User: The target is a bacterial Zn-ribbon domain-containing OB-fold protein, and the binder is an 84-residue minibinder. How does the starting design sit on it?
Target sequence: MDIQNIQFDMTRPLPETQPWSKPFWEGAKQGKLLIQHCKDCNANIFYPRKVCPECWSKNMDWITASGKAKVYMFSTAYDMVEPKFMADLPYTVAYVNLEEGIRMMTRIVECDPADIHIDMEVEVVFHKLNDDFYLPYFKPVKK
Starting binder: MIEIDFEAFGKDEDGNQVKLAEYTLTVNPEEKRIKIEQRLPSGGEELDLDYEELAEQIAEMREWGAPPEALILFLAQYLRELNQ

Predicted starting complex, target first:
């Protein structure tokens, strides 16, 4: 990777996918949150890998996660230094803990940011970016 | 030079919601440096990192379409772990 050309992009970057992550993106287009499961050590894995990061096994398959999670950590931006991103505000980035015991970074959407809190129950919602990519965001579970 | 102030929220040791700190993220493209400064009533910490020290985290976030603000949360959590 050429780190000299890295720019902060205040818009949502397009995924730069790898061959081993392809099932995840196909699942996303079908509204499914796919994660890897190591059959040798029973770890659940997200971000997809060639080998299990816990035990180096290649004996992994794909499972469909429930899509349910809880907010672990979050930050909301109400203002940006770049005017071209103002239409995306307020913007909440979060780590969420999936029921399956893995943590993933995402955006919390479809709610008033003032209602977002730690341990808030959220569920996956896919937002279409283009014909090739649906992004997994999370929204509040309605009570 | 880009400078962003933000707050991050997480859990304390007892599992209760707390504001972790106030932070300033400074990105200096000319020097290829990223600085995060943490502000706490008890006194905060500061990291001043070059782009190479963050290269793997930045590449992973871009691969999965994570927003650039995700680096903020990663660094905030990293600073929190250094204080423990």
């Amino acid at each position: 990777m050429d780190i000299q050309n890295i720019q902060f992009d205040m818009t949502r970057p397009l995924p730069e996918t790898q061959p081993w992550s392809k099932p995840f993106w196909e699942g996303a287009k079908q509204g499914k949150l796919l994660i890897q499961h190591c059959k040798d050590c029973n770890a659940n894995i997200f971000y997809p890998r060639k080998v299990c990061p816990e035990c180096w096994s290649k004996n992994m398959d794909w499972i469909t996660a429930s899509g349910k999670a809880k907010v672990y950590m979050f930050s909301t931006a109400y203002d940006m230094v770049e005017p071209k991103f103002m239409a995306d505000l307020p913007y909440t980035v979060a780590y969420v803990n999936l029921e399956e015991g893995i943590r993933m970074m995402t955006r919390i959407v479809e709610c008033d940011p003032a209602d977002i809190h730690i341990d808030m129950e959220v569920e996956v919602v896919f937002h279409k970016l283009n014909d090739d990519f649906y992004l997994p965001y999370f929204k509040p579970v309605k009570k | 030079m880009i400078e962003i102030d933000f707050e991050a929220f997480g859990k304390d040791e007892d599992g209760n919601q707390v504001k972790l700190a106030e932070y300033t993220l400074t990105v200096n493209p000319e020097e290829k440096r990223i600085k995060i400064e943490q502000r706490l009533p008890s006194g905060g910490e500061e990291l001043d990192l070059d782009y190479e020290e963050l290269a793997e985290q930045i590449a992973e976030m871009r691969e999965w379409g994570a927003p650039p603000e995700a680096l903020i949360l990663f660094l905030a959590q990293y600073l929190r772990e250094l204080n423990q």

Expert: In the model, the binder's first strand runs beside a target strand: the backbones of its Glu7 and Phe9 hydrogen-bond to the target's Ser75 and Phe74. Binder helix 1 lays Trp64 against the target's Phe24, Trp25 and Tyr47, while helix 2 presses Leu73 onto Met73, Phe74, Val93, Ala94 and Tyr95. At one edge, the binder's Lys11 forms a salt bridge with the target's Asp119. The structures are computed, and so is every shift in binding described here; none has been measured.

User: The first step is p.Lys32Ile, on binder strand 3. What happens?

Expert: It is predicted to be strongly deleterious, so the starting design remains the incumbent. Lys32 only grazes the target's Gln4, and the model finds no reliable placement for the isoleucine variant. The change swaps a charged side chain for a greasy one, but so slight a contact doesn't explain so large a loss.

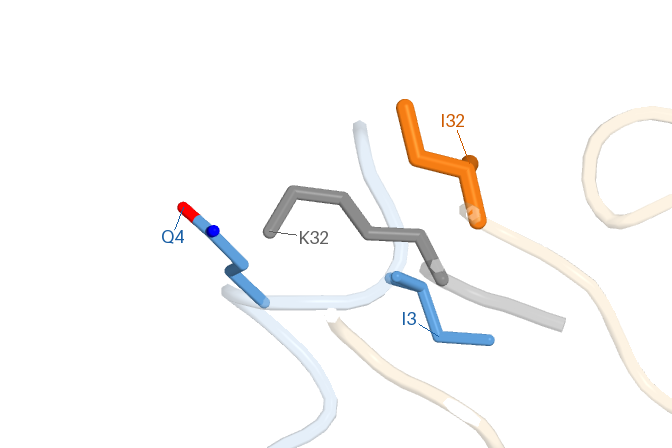
Binder p.Lys32Ile near the target's Ile3 and Gln4, with the old side chain in gray, the new one in orange and target residues in blue. These views use one predicted model apiece and draw its polar contacts as dashes; the text counts only contacts that most of the models share.

User: Next is p.Glu3Trp, on strand 1. Does a large aromatic side chain suit that spot?

Expert: The calculation disfavors it, and the incumbent stays. Glu3 has only a light touch on the target's Val81. Tryptophan is far bulkier and uncharged, which may not fit here, but the variant's pose is too uncertain to show what it would contact.

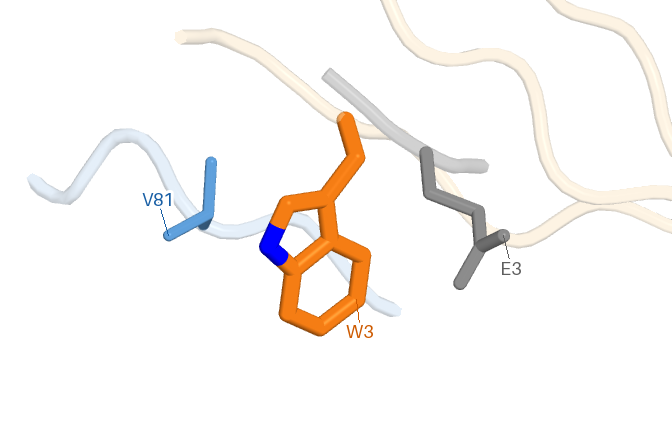
Binder p.Glu3Trp beside the target's Val81.

User: This step pairs two changes, p.Gln17Arg + p.Ala70Val. How do they fare?

Expert: Together they are expected to hurt binding badly, and neither is kept. In the incumbent, Gln17's side chain hydrogen-bonds to the backbone of the target's Ile118 and rests on His117, while Ala70 on helix 2 sits against Met105. Arginine's added size and charge may disturb the first site, but the pose is unreliable and the pair can't be separated.

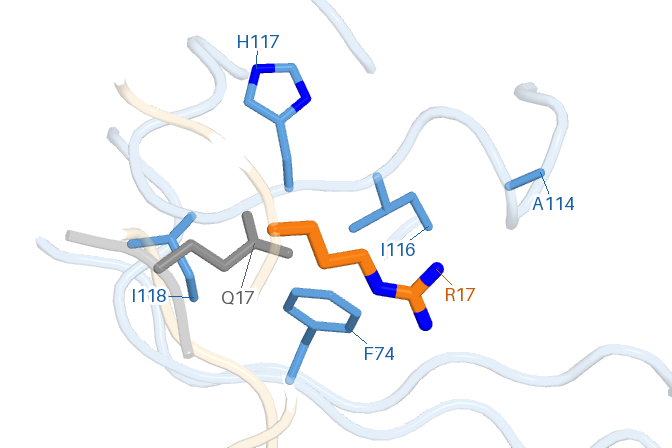
Binder p.Gln17Arg, laid onto the earlier design's pose, near the target's Phe74, Ala114, Ile116, His117 and Ile118.

User: What about p.Gln77Val, near the end of helix 2?

Expert: By the model, this variant is less likely to bind, so glutamine stays. Gln77 lies against the target's Met73. Valine could also meet a greasy methionine, but it is shorter and lacks the polar amide, which may matter here. No dependable pose exists to test that idea.

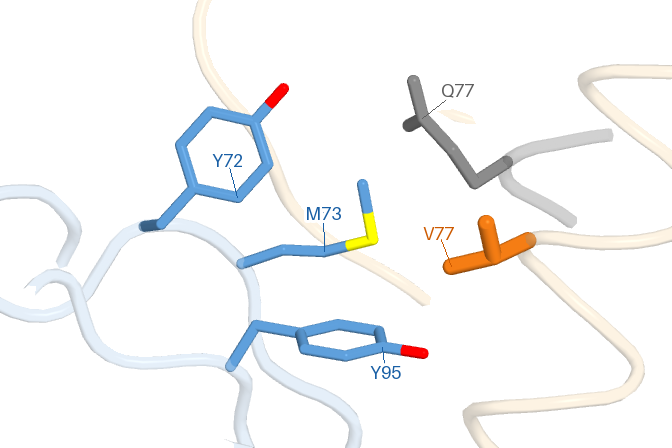
Binder p.Gln77Val near the target's Tyr72, Met73 and Tyr95.

User: Now p.Ala70Tyr + p.Arg80Lys, both on helix 2. What does the prediction say?

Expert: The pair is predicted to improve binding and becomes the incumbent, so both changes carry forward. Where Ala70 reaches only Met105, Tyr70 covers the target's Val93, Met105, Thr106 and Arg107. Neither Arg80 nor Lys80 has a steady contact, so the larger aromatic side chain at 70 is the likelier source of the gain, though the pair isn't separated.

Nearby, the backbone of binder Asp5 now pairs with Tyr78 and Asp79, while Glu7 gives up its hydrogen bond to Ser75.

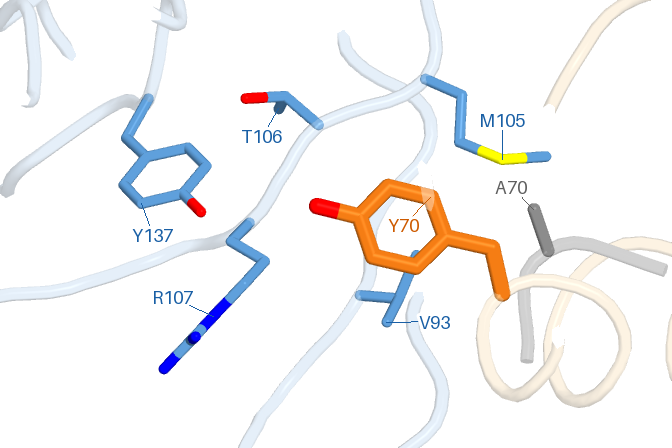
Binder p.Ala70Tyr near the target's Val93, Met105, Thr106, Arg107 and Tyr137.

User: Then p.Ile58Leu + p.Tyr70Ala. The first is on helix 1; the second puts alanine back at 70.

Expert: This combination is predicted to impair binding, so Ile58 and Tyr70 stay. Leu58 loses the packing Ile58 had on the target's Ile6, and Ala70 keeps only faint contact with Val93 and Met105. The binder also shifts, bringing Ile2 and Ile4 onto Val81 as Glu3 leaves it. Lost side-chain coverage at 70 may contribute, but the two changes arrive together.

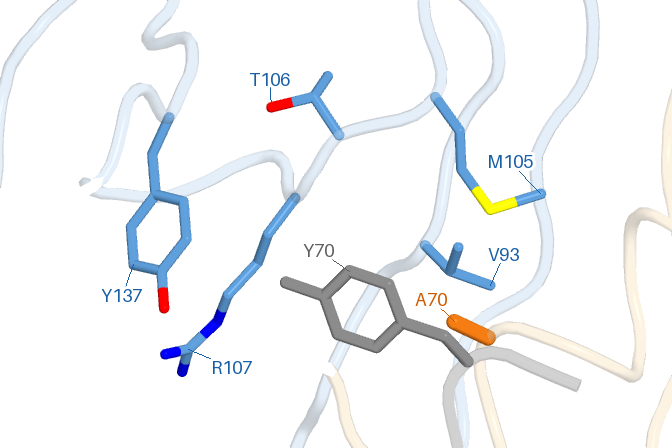
Binder p.Tyr70Ala near the target's Val93, Met105, Thr106, Arg107 and Tyr137.

User: How does p.Ile4Val, a small trim on strand 1, come out?

Expert: It is predicted to be deleterious, and isoleucine is retained. Both side chains pack on the target's Met80, but valine is smaller and may fill the space less well. Elsewhere, binder Glu60 leaves Tyr47 and Ile72 leaves Ser75, while Lys32 and Ile58 pick up contacts with Gln4 and Ile3.

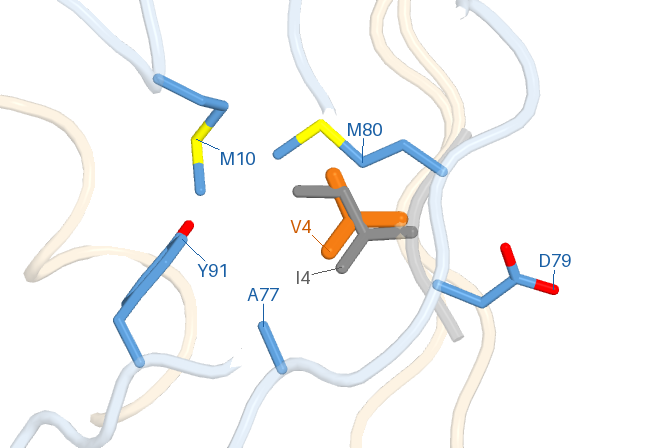
Binder p.Ile4Val near the target's Met10, Ala77, Asp79, Met80 and Tyr91.

User: The next step is p.Leu73Trp, in the middle of the helix 2 contact. Is there room for it?

Expert: The calculation strongly disfavors it, so the incumbent keeps Leu73. That leucine is surrounded by the target's Met73, Phe74, Val93, Ala94, Tyr95 and Met105. Tryptophan is also greasy but much larger, so crowding is a plausible reason; the model offers no trustworthy pose to confirm it.

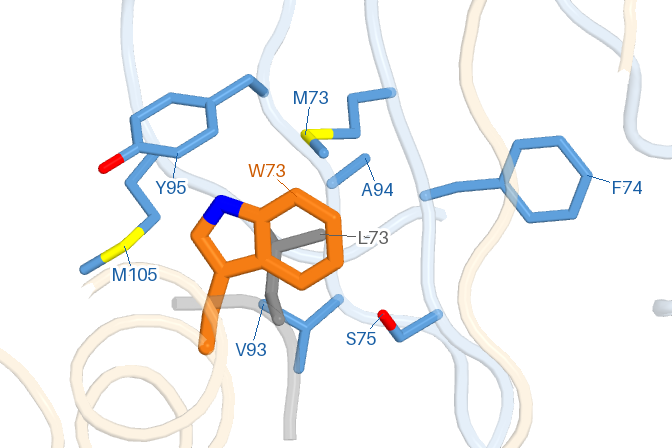
Binder p.Leu73Trp near the target's Met73, Phe74, Ser75, Val93, Ala94, Tyr95 and Met105.

User: Consider p.Asp5Tyr on strand 1. Asp5 sits close to the target's Asp79, which has the same charge.

Expert: It is predicted to be about neutral, and Asp5 stays in the incumbent. Tyr5 keeps the backbone hydrogen bonds and the packing with the target's Tyr78 and Asp79. Removing the like charge might be expected to help, yet no clear gain appears. Binder Tyr70 also loses its contact with Arg107, which may offset any benefit.

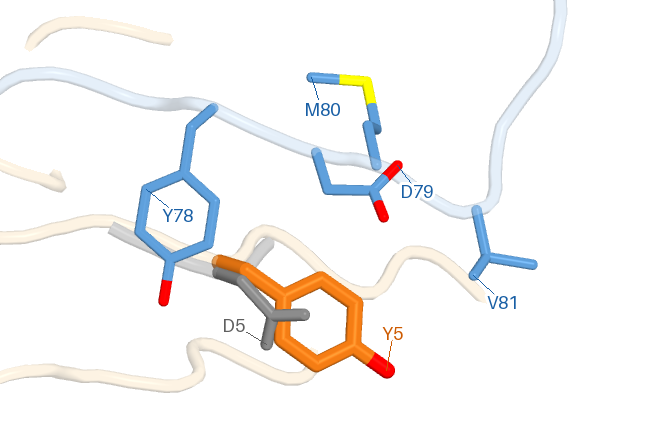
Binder p.Asp5Tyr near the target's Tyr78, Asp79, Met80 and Val81.

User: Another pair: p.Glu22Ile + p.Tyr70Ala. Glu22 is on strand 2. What is the verdict?

Expert: Binding is expected to suffer heavily, so neither change is adopted. Glu22 only brushes the target's Tyr78, and Ile22 has no steady contact. Ala70 keeps Val93 but loses Met105, Thr106 and Arg107, and the binder shifts as well. Less coverage at 70 may play a part, but this step alone can't divide the blame.

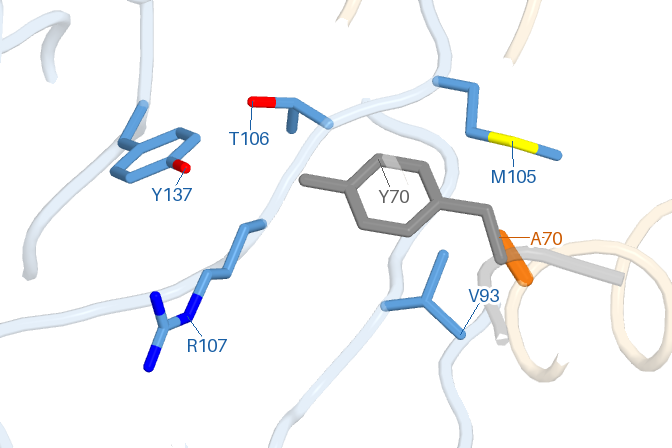
Binder p.Tyr70Ala, from the pair with p.Glu22Ile, near the target's Val93, Met105, Thr106, Arg107 and Tyr137.

User: Back to position 73, this time with p.Leu73Arg. What does a charged side chain do there?

Expert: By the model, this one is far less likely to bind, and Leu73 remains. Its surroundings on the target are mostly greasy, so a long, charged arginine is probably a poor match. The variant's own placement is unclear, so its new contacts can't be read.

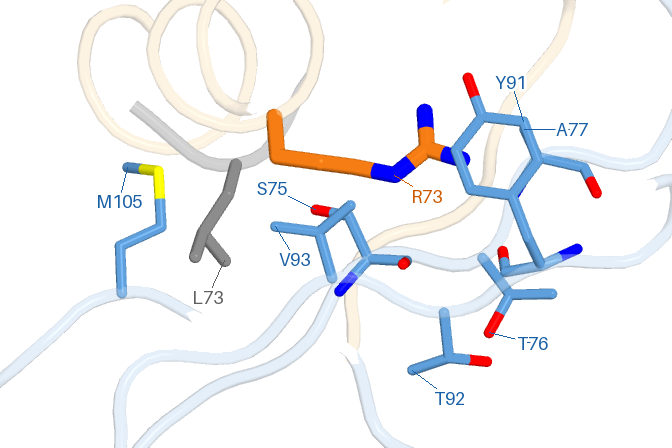
Binder p.Leu73Arg, laid onto the earlier design's pose, near the target's Ser75, Thr76, Ala77, Tyr91, Thr92, Val93 and Met105.

User: Next, p.Arg39Leu + p.Tyr51Asp, on strand 3 and helix 1. Any effect?

Expert: A large one: the pair is predicted to be strongly deleterious, and the incumbent is unchanged. Arg39 lightly touches the target's Tyr78, whereas Tyr51 packs on Phe8. Aspartate has no aromatic ring to offer Phe8, which may hurt, but the changes aren't separated and the pose is not reliable.

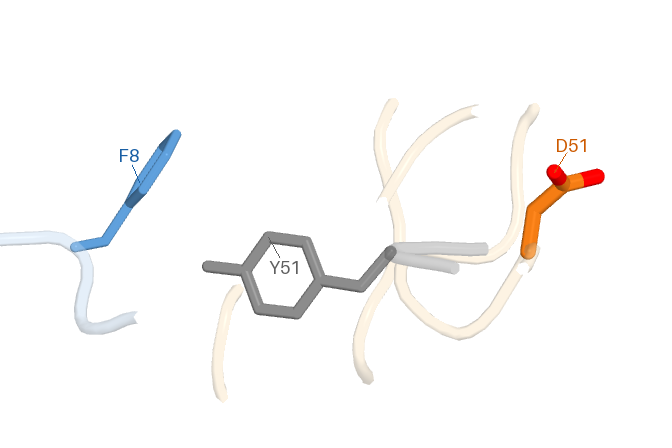
Binder p.Tyr51Asp, laid onto the earlier design's pose, near the target's Phe8.

User: What follows from p.Glu7Leu, on the strand that pairs with the target?

Expert: A severe loss of binding is predicted, so Glu7 stays. Yet the listed contacts look the same: either residue pairs through its backbone with the target's Thr76 and packs on Tyr78. Glutamate's charge is gone, but the contacts don't show why that should cost so much.

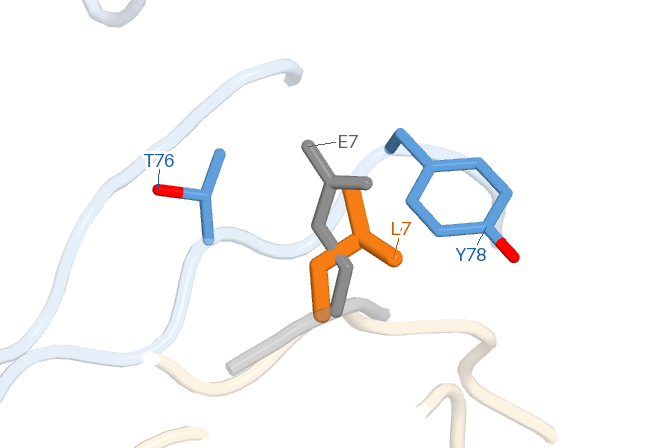
Binder p.Glu7Leu near the target's Thr76 and Tyr78.

User: Now p.Glu22Ile alone, with Tyr70 left in place. How does it do?

Expert: It is strongly disfavored by the calculation, and Glu22 is kept. This change is therefore enough by itself to bring a large predicted loss, without alanine at 70. Only a faint touch on the target's Tyr78 disappears, so the interface accounts for little of it; swapping a charged side chain for a greasy one may matter in some other way.

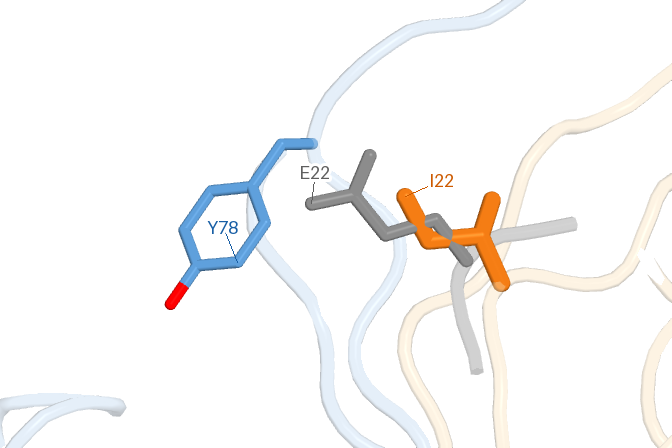
Binder p.Glu22Ile near the target's Tyr78.

User: On helix 1, p.Trp64Met replaces a broad aromatic side chain with a slimmer one. What happens?

Expert: It is predicted to be beneficial, and Met64 joins the incumbent. Trp64 packs on the target's Phe24, Trp25, Tyr47 and Pro48; Met64 keeps the first three and trades Pro48 for Phe46. A slim, flexible, greasy side chain may suit this aromatic cluster better.

Binder Glu7 also regains its backbone hydrogen bond to Ser75, and Glu22 gains one to Tyr78, while Val27 leaves Phe8 and Ile72 leaves Val93.

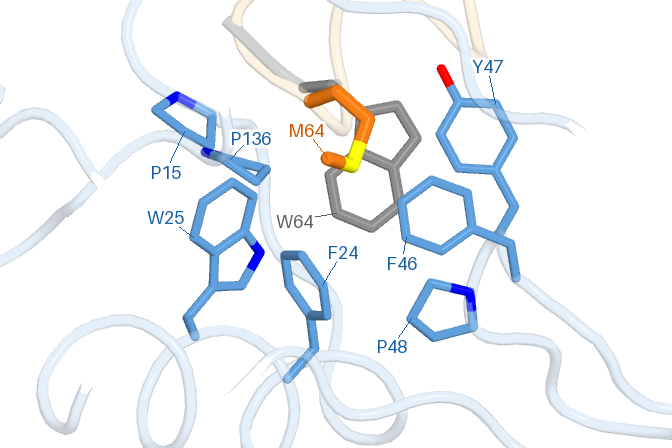
Binder p.Trp64Met near the target's Pro15, Phe24, Trp25, Phe46, Tyr47, Pro48 and Pro136.

User: And p.Ala8Arg, between Glu7 and Phe9 on strand 1?

Expert: This change is expected to hurt binding severely, so alanine stays. Ala8 packs on the target's Ser75. Arginine is much larger and charged, and may not fit so close to the target, though the model gives no dependable pose for it.

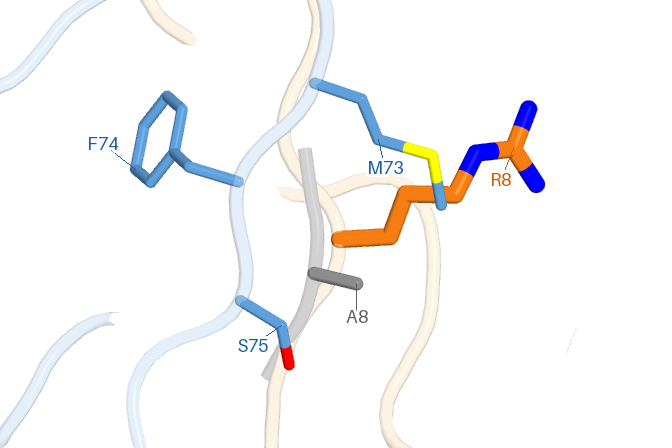
Binder p.Ala8Arg, laid onto the earlier design's pose, near the target's Met73, Phe74 and Ser75.

User: Consider p.Pro68Ile, at the start of helix 2. What does it do?

Expert: The model favors it, and Ile68 enters the incumbent. Pro68 packs on the target's Phe8, Asp9 and Met10; Ile68 instead packs on Glu82 and hydrogen-bonds to it through its backbone. Proline's backbone is more limited in hydrogen bonding, which may be part of the reason.

The binder shifts too: Ile2 and Ile4 pack on Val81, and Leu20 regains Met73, while Glu3 loses its backbone pairing with Val81.

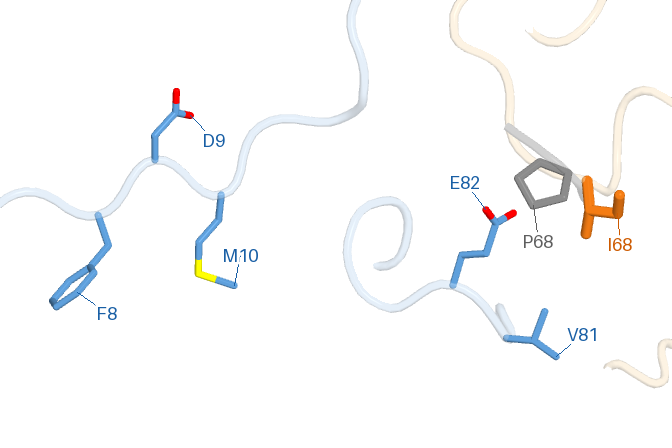
Binder p.Pro68Ile near the target's Phe8, Asp9, Met10, Val81 and Glu82.

User: Which design stands as the overall best, and how does it sit?

Expert: It is the incumbent after that step, carrying Met64, Ile68, Tyr70 and Lys80, and it is predicted to bind far better than the start. Leu73 remains within its greasy patch, Tyr70's side chain hydrogen-bonds to the backbone of the target's Met105, and Gln77's side chain bonds to Tyr72. Lys11 keeps its salt bridge with Asp119, and Glu56 forms one with Arg49.
Final binder: MIEIDFEAFGKDEDGNQVKLAEYTLTVNPEEKRIKIEQRLPSGGEELDLDYEELAEQIAEMREMGAPIEYLILFLAQYLKELNQ

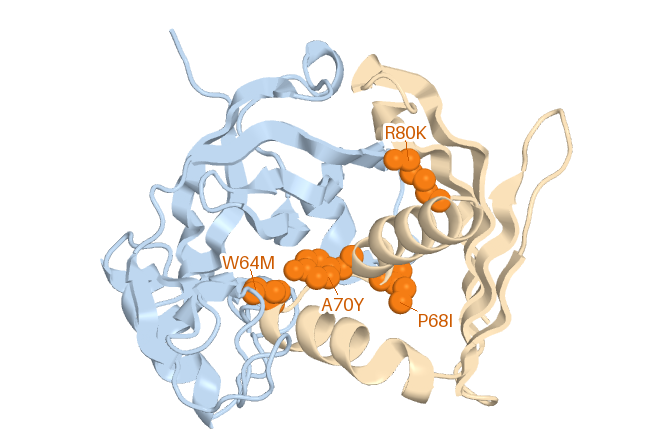
The whole final complex, with the target in pale blue, the binder in pale orange and the side chains that differ from the start as orange spheres.

User: So what does this target want from a binder?

Expert: The predictions favor a mid-sized greasy side chain at 73, facing the target's Met73, Phe74, Val93 and Met105; tryptophan and arginine both do far worse there. At 64, slim, greasy methionine is preferred to tryptophan against the aromatic cluster. Isoleucine is favored over proline at 68, and over valine at 4.

Tyrosine at 70 looks helpful beside Met105, but with some doubt, since every change tried there came with another. The same caution covers Gln17, whose side chain holds the backbone of Ile118.

Along the binder's strands, the predictions favor keeping Ala8 small and leaving Glu7, Glu22 and Lys32 charged, even though the contacts don't fully explain those three. Glu3 and Gln77 are also better left alone, while position 5 tolerates tyrosine. Above all, avoid bulk or charge in the tight greasy patch, and don't assume a residue with few contacts is free to change.